# A helical minibinder against a MarR-type protein

The target is an HTH marR-type domain-containing protein from Streptomycetaceae, and the starting design is an 88-residue helical minibinder.

Target sequence: MKDPGERVGYLIWQLSQAYVQRLDQALRPLKLTQAQFSALVRLSRDGALSSAELARRCGITAQSMGTALRGLVERGLVERRAHPTHGKIVEMSVTAAGVELALRAEAAVEPCEQEALEPFQPHEQEQVRAYLRRMLGALNPQALGPADEQTHDGHE

Starting design: DDDDDDDDDDEEFEEIKKAIAKLYREIASERYGRRLKALGADDADELRRLRRRLAKAERMIKKLEKAKDEDELVRIAQEVYSFRFDHR

Structure prediction before any mutation:
Amino acid sequence: MKDPGERVGYLIWQLSQAYVQRLDQALRPLKLTQAQFSALVRLSRDGALSSAELARRCGITAQSMGTALRGLVERGLVERRAHPTHGKIVEMSVTAAGVELALRAEAAVEPCEQEALEPFQPHEQEQVRAYLRRMLGALNPQALGPADEQTHDGHE
Amino acid sequence: DDDDDDDDDDEEFEEIKKAIAKLYREIASERYGRRLKALGADDADELRRLRRRLAKAERMIKKLEKAKDEDELVRIAQEVYSFRFDHR
Repeated sequence: MKDPGERVGYLIWQLSQAYVQRLDQALRPLKLTQAQFSALVRLSRDGALSSAELARRCGITAQSMGTALRGLVERGLVERRAHPTHGKIVEMSVTAAGVELALRAEAAVEPCEQEALEPFQPHEQEQVRAYLRRMLGALNPQALGPADEQTHDGHE
Repeated sequence: DDDDDDDDDDEEFEEIKKAIAKLYREIASERYGRRLKALGADDADELRRLRRRLAKAERMIKKLEKAKDEDELVRIAQEVYSFRFDHR
């Protein structure tokens, strides 16, 4: 039998599980789910987005994103706005309180990133990021940062 | 006397701006500070690069502190966020 540790896919799956658990622990005091954290970060970086586009960029269903956004709107962290040129499209926009909480959440999760990178020298850390970015570009380019603009056809 | 409510709204906005600016400074300090501590004796070019990025981050944060309303604050914050405080 092959050793599971020799498979890149197994390593990715194990890293994902371990990292997600740490993220959840870091976000719990802020009462944020990962979906809510991802939405706040995307809106803080990319500006207003429709719920559908936000769901696509966060890699979750529109229904799950709707649930996450409802909680954020209720807390005053995100607001709904009519699209300036397509009046039937509702856009989600982050508030100042939402930006503040996104930054607090980024600070809370930073130790998780540093723990994962601690075994590496600084030049190795750059190599790890580059390799991970390259693999992600091959497997799901939509997860690599925001597109320059919002289009219904996508971003590739 | 009746102006207290207006003063409270301005104070809340200013407090949110201060909190955001403080958070960005802490993020920049942690991210660039760790990088600076990791530099060896022959990393002079990287040191100059990190100092320039920190200076740019400070200018962007000062711009954020001058924001007059929530829409301006959020727009400037998006610019700072997109800058990433990232040096590698």

The binder presents its first and third helices. On helix 1, Ile16, Ala19, Ile20, Leu23 and Tyr24 cover the target helix running from Ala96 to Arg104, while Arg31 and Arg34 pair with target Glu110. On helix 3, Glu70 rests against target Thr95 and Ala96, and Asp71 forms a salt bridge with target Arg81. Binder Tyr81 fits among target Val41, Ser44, Arg45 and Leu103 and hydrogen-bonds to target Glu106.

All structures and binding outcomes here are computational estimates, and none has been measured. Each trial modifies the baseline, the best design so far.

## The flanks of the interface

Trial 1 makes p.Arg34Tyr + p.Gln78Glu. Binder Arg34 pairs with target Glu110 and hydrogen-bonds to Gln114, while binder Gln78 lies against target Ser44. Predicted binding is far weaker. The variant has no reliable placement on the target, so its contacts cannot be read. Losing a positive charge and adding a negative one may both matter, but their effects cannot be separated.

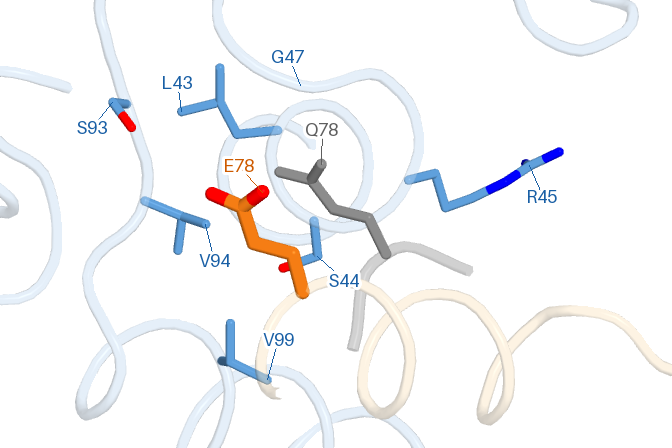
Binder p.Gln78Glu laid onto the earlier pose near target Ser44 and Arg45, with the old side chain gray, the new one orange and target residues blue. The close-ups each come from a single predicted structure, whose polar contacts are dashed; the text follows the consensus of the predictions, so the two can differ.

Trial 2 combines p.Arg34Tyr + p.Ser82Asp, again removing the arginine that pairs with target Glu110, along with a serine that hydrogen-bonds to the backbone of target Arg45. The pair is predicted to diminish binding. Binder Asp82 gains a salt bridge with Arg45, but Tyr34 finds no lasting partner and binder Ala38 loses its contact with target Pro122. The new ion pair apparently does not make up for what is lost.

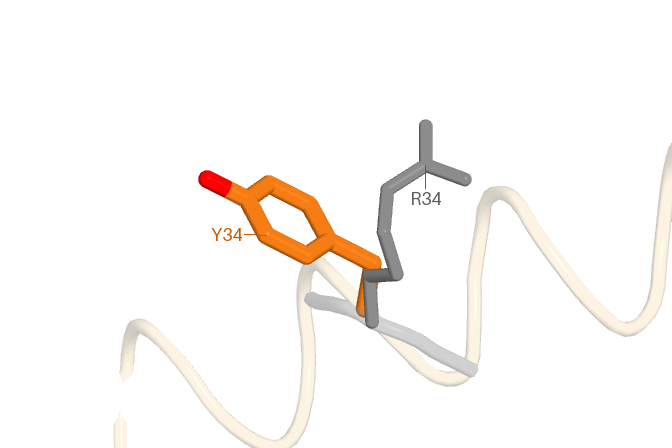
Binder p.Arg34Tyr, with the old binder laid onto the new pose and no target residue close enough to draw.

In trial 3, p.Val74Ile + p.Arg88Tyr replaces a valine that grazes target Val94, Thr95, Ala96 and Val99, and a terminal arginine that brushes target Glu126. The variant scores about level with the baseline and is not kept. Binder Ile74 settles against Val94 and Thr95, while Tyr88 makes no consistent contact. The extra packing may be worth little, or be offset by the other substitution.

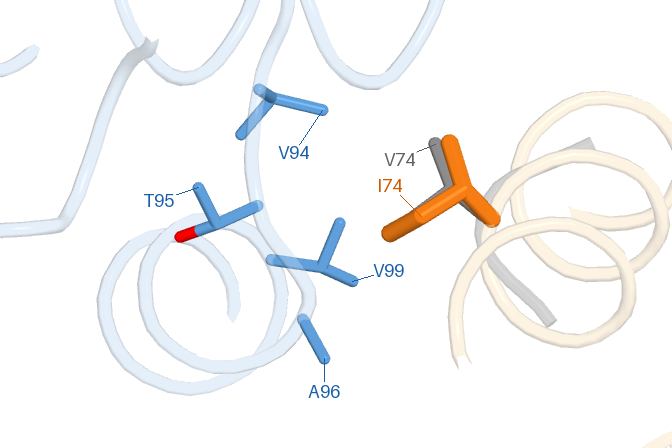
Binder p.Val74Ile beside target Val94, Thr95, Ala96 and Val99.

## Along the target helix from Ala96 to Arg104

Trial 4, p.Ala19Arg, lengthens a small binder side chain that touches target Glu100. It is predicted to boost binding and becomes the baseline. The arginine keeps that contact and adds a salt bridge to the same glutamate. This pairing probably outweighs any repulsion from target Arg104 nearby.

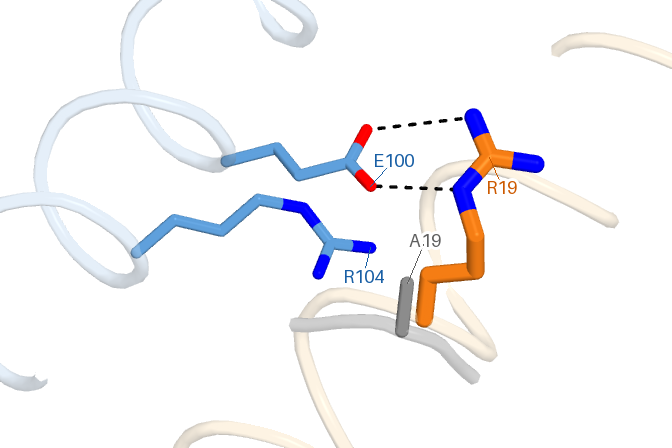
Binder p.Ala19Arg beside target Glu100 and Arg104.

Trial 5 is p.Glu70Asp. The binder glutamate lies against target Thr95 and Ala96 and hydrogen-bonds to the Ala96 backbone, close to the like-charged target Glu79. The substitution is predicted to be harmless, without a gain, so Glu70 stays. Aspartate preserves both the packing and the hydrogen bond, suggesting that either length of acidic side chain can do the job.

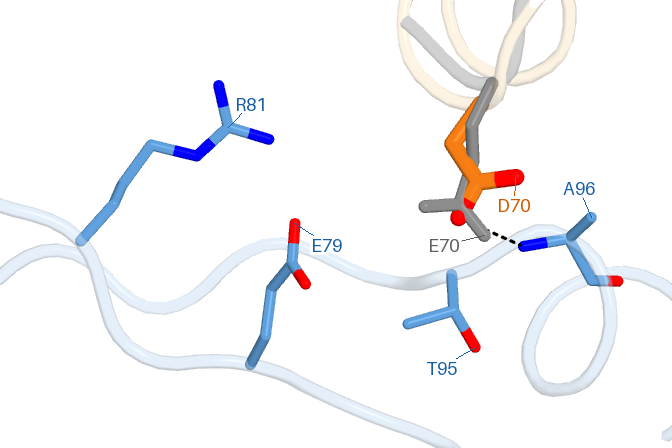
Binder p.Glu70Asp with target Glu79, Arg81, Thr95 and Ala96.

Trial 6, p.Tyr24Phe, removes the hydroxyl from a binder ring resting on target Leu103. The result is a better predicted binder and the new baseline. Phenylalanine keeps the Leu103 contact, although binder Leu73, Val74 and Ala77 lose some packing. The contacts do not explain the gain, but a purely nonpolar ring may suit this greasy patch better than one carrying a hydroxyl.

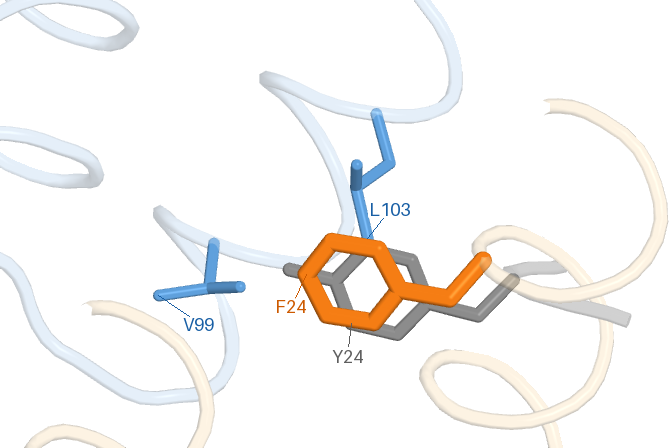
Binder p.Tyr24Phe next to target Val99 and Leu103.

## Polar positions around the rim

Trial 7, p.Arg84Ala, trims a binder loop residue that has no persistent target contact in the baseline. Predicted binding is essentially unchanged, and the substitution is not adopted. Alanine makes no stable contact either, so this side chain seems to contribute little.

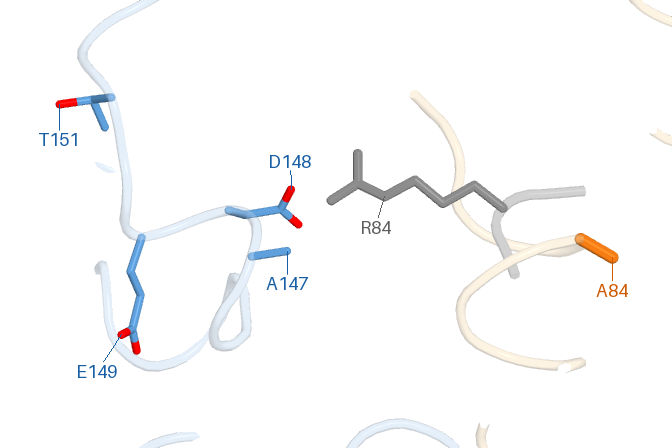
Binder p.Arg84Ala with target Ala147, Asp148, Glu149 and Thr151.

Trial 8 makes p.Arg19Tyr, replacing the binder arginine that pairs with target Glu100. The variant scores far below the baseline. Tyrosine still touches Glu100, but the salt bridge is gone and the binder shifts on the target. With alanine and tyrosine both trailing arginine, the likely requirement is positive charge, for which bulk is no replacement.

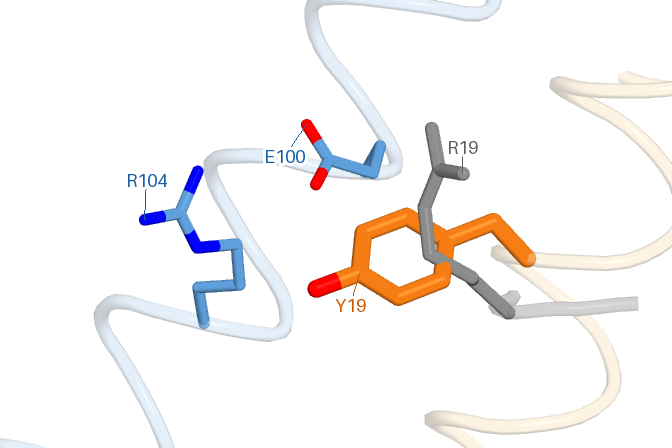
Binder p.Arg19Tyr beside target Glu100 and Arg104.

In trial 9, p.Gln78Val changes a binder glutamine that now only skims target Leu43, Ser44, Arg45 and Gly47. It is predicted to be neutral, and the baseline keeps Gln78. Valine sits more closely against Ser44, Arg45 and Gly47, yet this fairly polar edge seems to offer little reward for nonpolar packing.

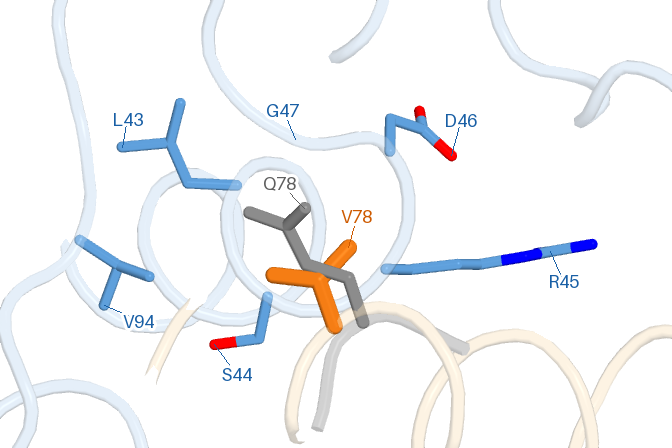
Binder p.Gln78Val beside the target stretch from Leu43 to Gly47.

Trial 10 pairs p.Arg31Asp + p.Glu70Thr. Binder Arg31 now makes only glancing contact with target Glu110, while binder Glu70 holds its hydrogen bond to the target Ala96 backbone. Together they are predicted to be very harmful. Asp31 has no regular partner, and Thr70 touches Thr95 but loses the hydrogen bond. Binder Phe24 also leaves target Leu103, and binder Tyr81 loses its hydrogen bond to target Glu106. The lost bond at position 70 and a new acid near Glu110 are both plausible causes.

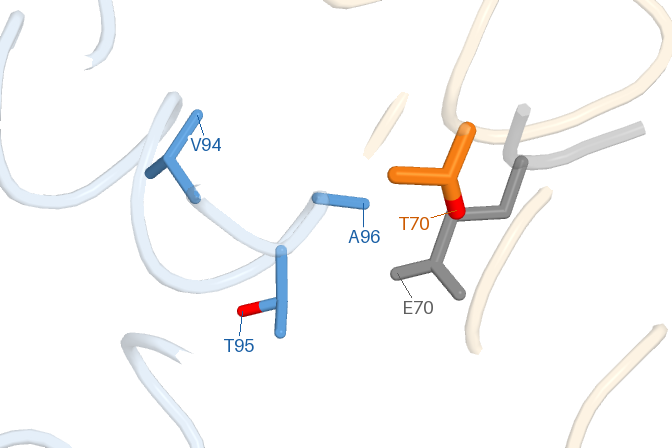
Binder p.Glu70Thr near target Val94, Thr95 and Ala96.

Trial 11, p.Glu70Gly, removes the binder side chain that meets target Thr95 and Ala96. Predicted binding is weaker. Glycine keeps neither the packing nor the hydrogen bond, and may also loosen the helix. Across the variants at this position, only glutamate and aspartate bond to the Ala96 backbone, which suggests that this interaction is worth keeping.

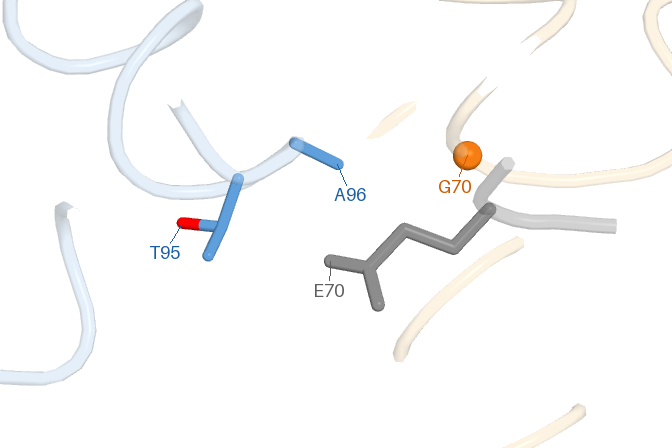
Binder p.Glu70Gly beside target Thr95 and Ala96.

## The packing faces and their surroundings

Trial 12 makes p.Leu23Ala + p.Ser82Gly. Binder Leu23 spans target Leu103 and Arg104, and binder Ser82 hydrogen-bonds to the backbone of target Arg45. This variant is a much poorer predicted binder. Ala23 reaches only Leu103, and Gly82 loses its hold on the target. Binder Gln78 picks up a hydrogen bond to the target Leu43 backbone, apparently too little to compensate. Both helices lose contact, so neither substitution alone can be blamed.

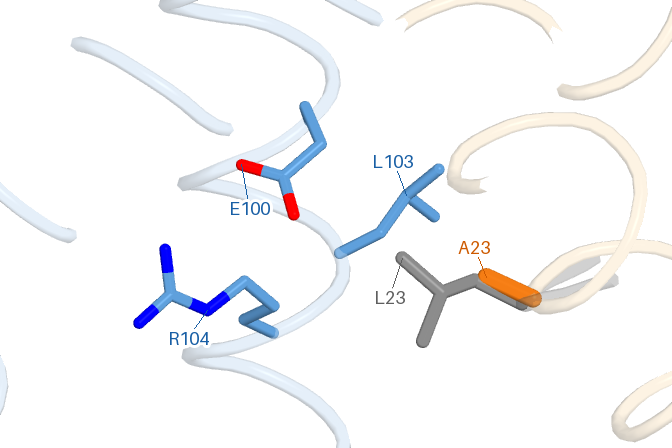
Binder p.Leu23Ala with target Glu100, Leu103 and Arg104.

Trial 13 is p.Arg34Phe + p.Lys56Tyr. Binder Arg34 pairs with target Glu110, whereas Lys56, on binder helix 2, has no sustained target contact. The variant scores below the baseline. Neither new ring engages the target, making the lost salt bridge the likelier cause. Every variant with an aromatic residue at position 34 has fared worse, though each carries a second substitution.

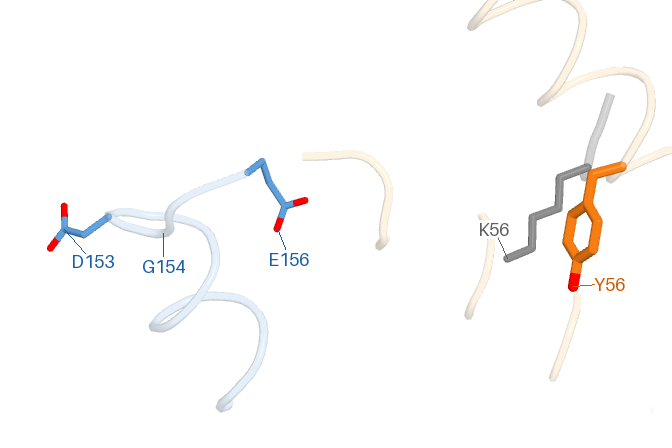
Binder p.Lys56Tyr with target Asp153, Gly154 and Glu156.

Trial 14, p.Leu73Lys, puts a charge in place of a binder leucine that only brushes target Ala96. It is predicted to diminish binding sharply. No dependable pose emerges, so the explanation is tentative. The leucine may help pack the binder's own helices beside the interface, where a lysine would be costly to bury.

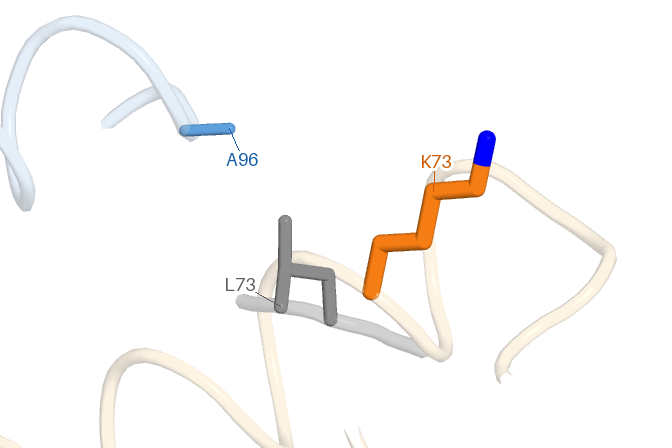
Binder p.Leu73Lys near target Ala96.

Trial 15 combines p.Ile27Leu + p.Ala38Leu. Binder Ile27 lightly touches target Leu103, and binder Ala38 no longer has a consistent target contact. The pair is predicted to be helpful, and both substitutions enter the baseline. The binder shifts, with Leu38 lying against target Pro122 and Glu126 and binder Ala77 meeting target Val99, while Leu27 still only grazes Leu103. The longer reach of Leu38 is an attractive explanation, but neither substitution is tested alone.

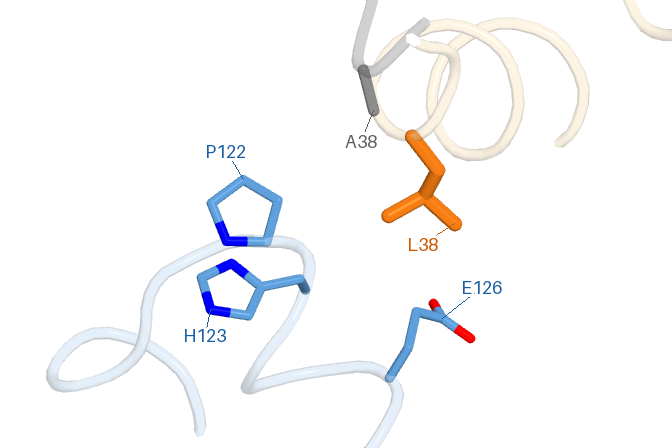
Binder p.Ala38Leu near target Pro122, His123 and Glu126, with the old binder laid onto the new pose.

Trial 16, p.Phe24Leu, replaces the binder ring that now covers target Val99 and Leu103. Predicted binding is weaker, so Phe24 stays. Leucine retains only Leu103, and binder Tyr81 loses contact with target Val41. Taken with the tyrosine comparison, this suggests that the site prefers a side chain that is both broad and nonpolar.

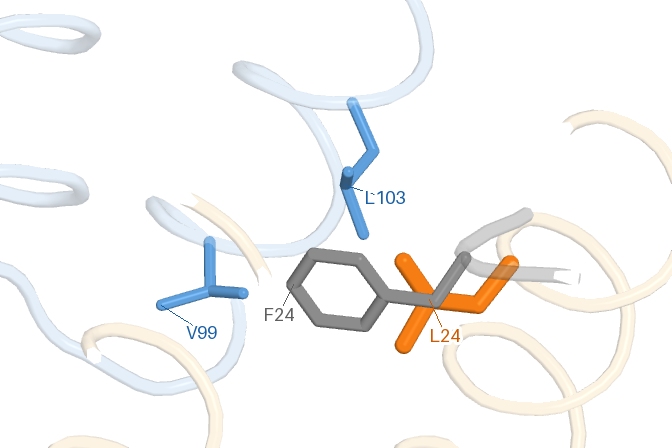
Binder p.Phe24Leu next to target Val99 and Leu103.

## The assembled interface

The best design comes from trial 15 and carries p.Ala19Arg + p.Tyr24Phe + p.Ile27Leu + p.Ala38Leu. Its predicted binding is far stronger than the starting design's, and its interface is modelled with confidence. In this pose, binder Arg34 pairs with target Glu126 instead of Glu110.

Final design: DDDDDDDDDDEEFEEIKKRIAKLFRELASERYGRRLKLLGADDADELRRLRRRLAKAERMIKKLEKAKDEDELVRIAQEVYSFRFDHR

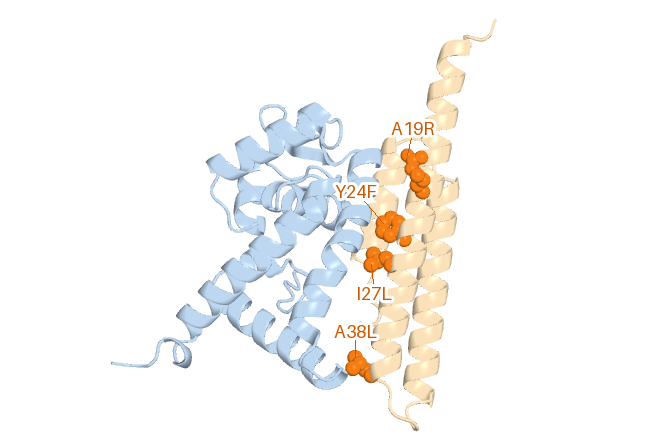
The whole final complex, with the target pale blue, the binder pale orange and side chains that differ from the start shown as orange spheres.

## What this target wants

The predictions favor a nonpolar binder face over target Ala96, Val99 and Leu103, built from Ile16, Ile20, Leu23 and Phe24. Phenylalanine does better at position 24 than tyrosine or leucine. Binder Tyr81 fills the site between target Val41, Arg45 and Glu106, and binder Asp71 pairs with target Arg81, though neither is varied here.

Around that core, they favor arginine at binder position 19 for target Glu100, and glutamate or aspartate at 70 for the target Ala96 backbone. Evidence from paired substitutions also supports arginine at 34, and leucines at 27 and 38, the latter reaching target Pro122.

The predictions argue against tyrosine at binder position 19, glycine at 70 and lysine at 73. Less directly, they caution against aromatics at 34, an acid at 31, and shrinking positions 23 and 82 together. Extra packing at 74 or 78 brings no evident gain, and the side chain at 84 appears dispensable.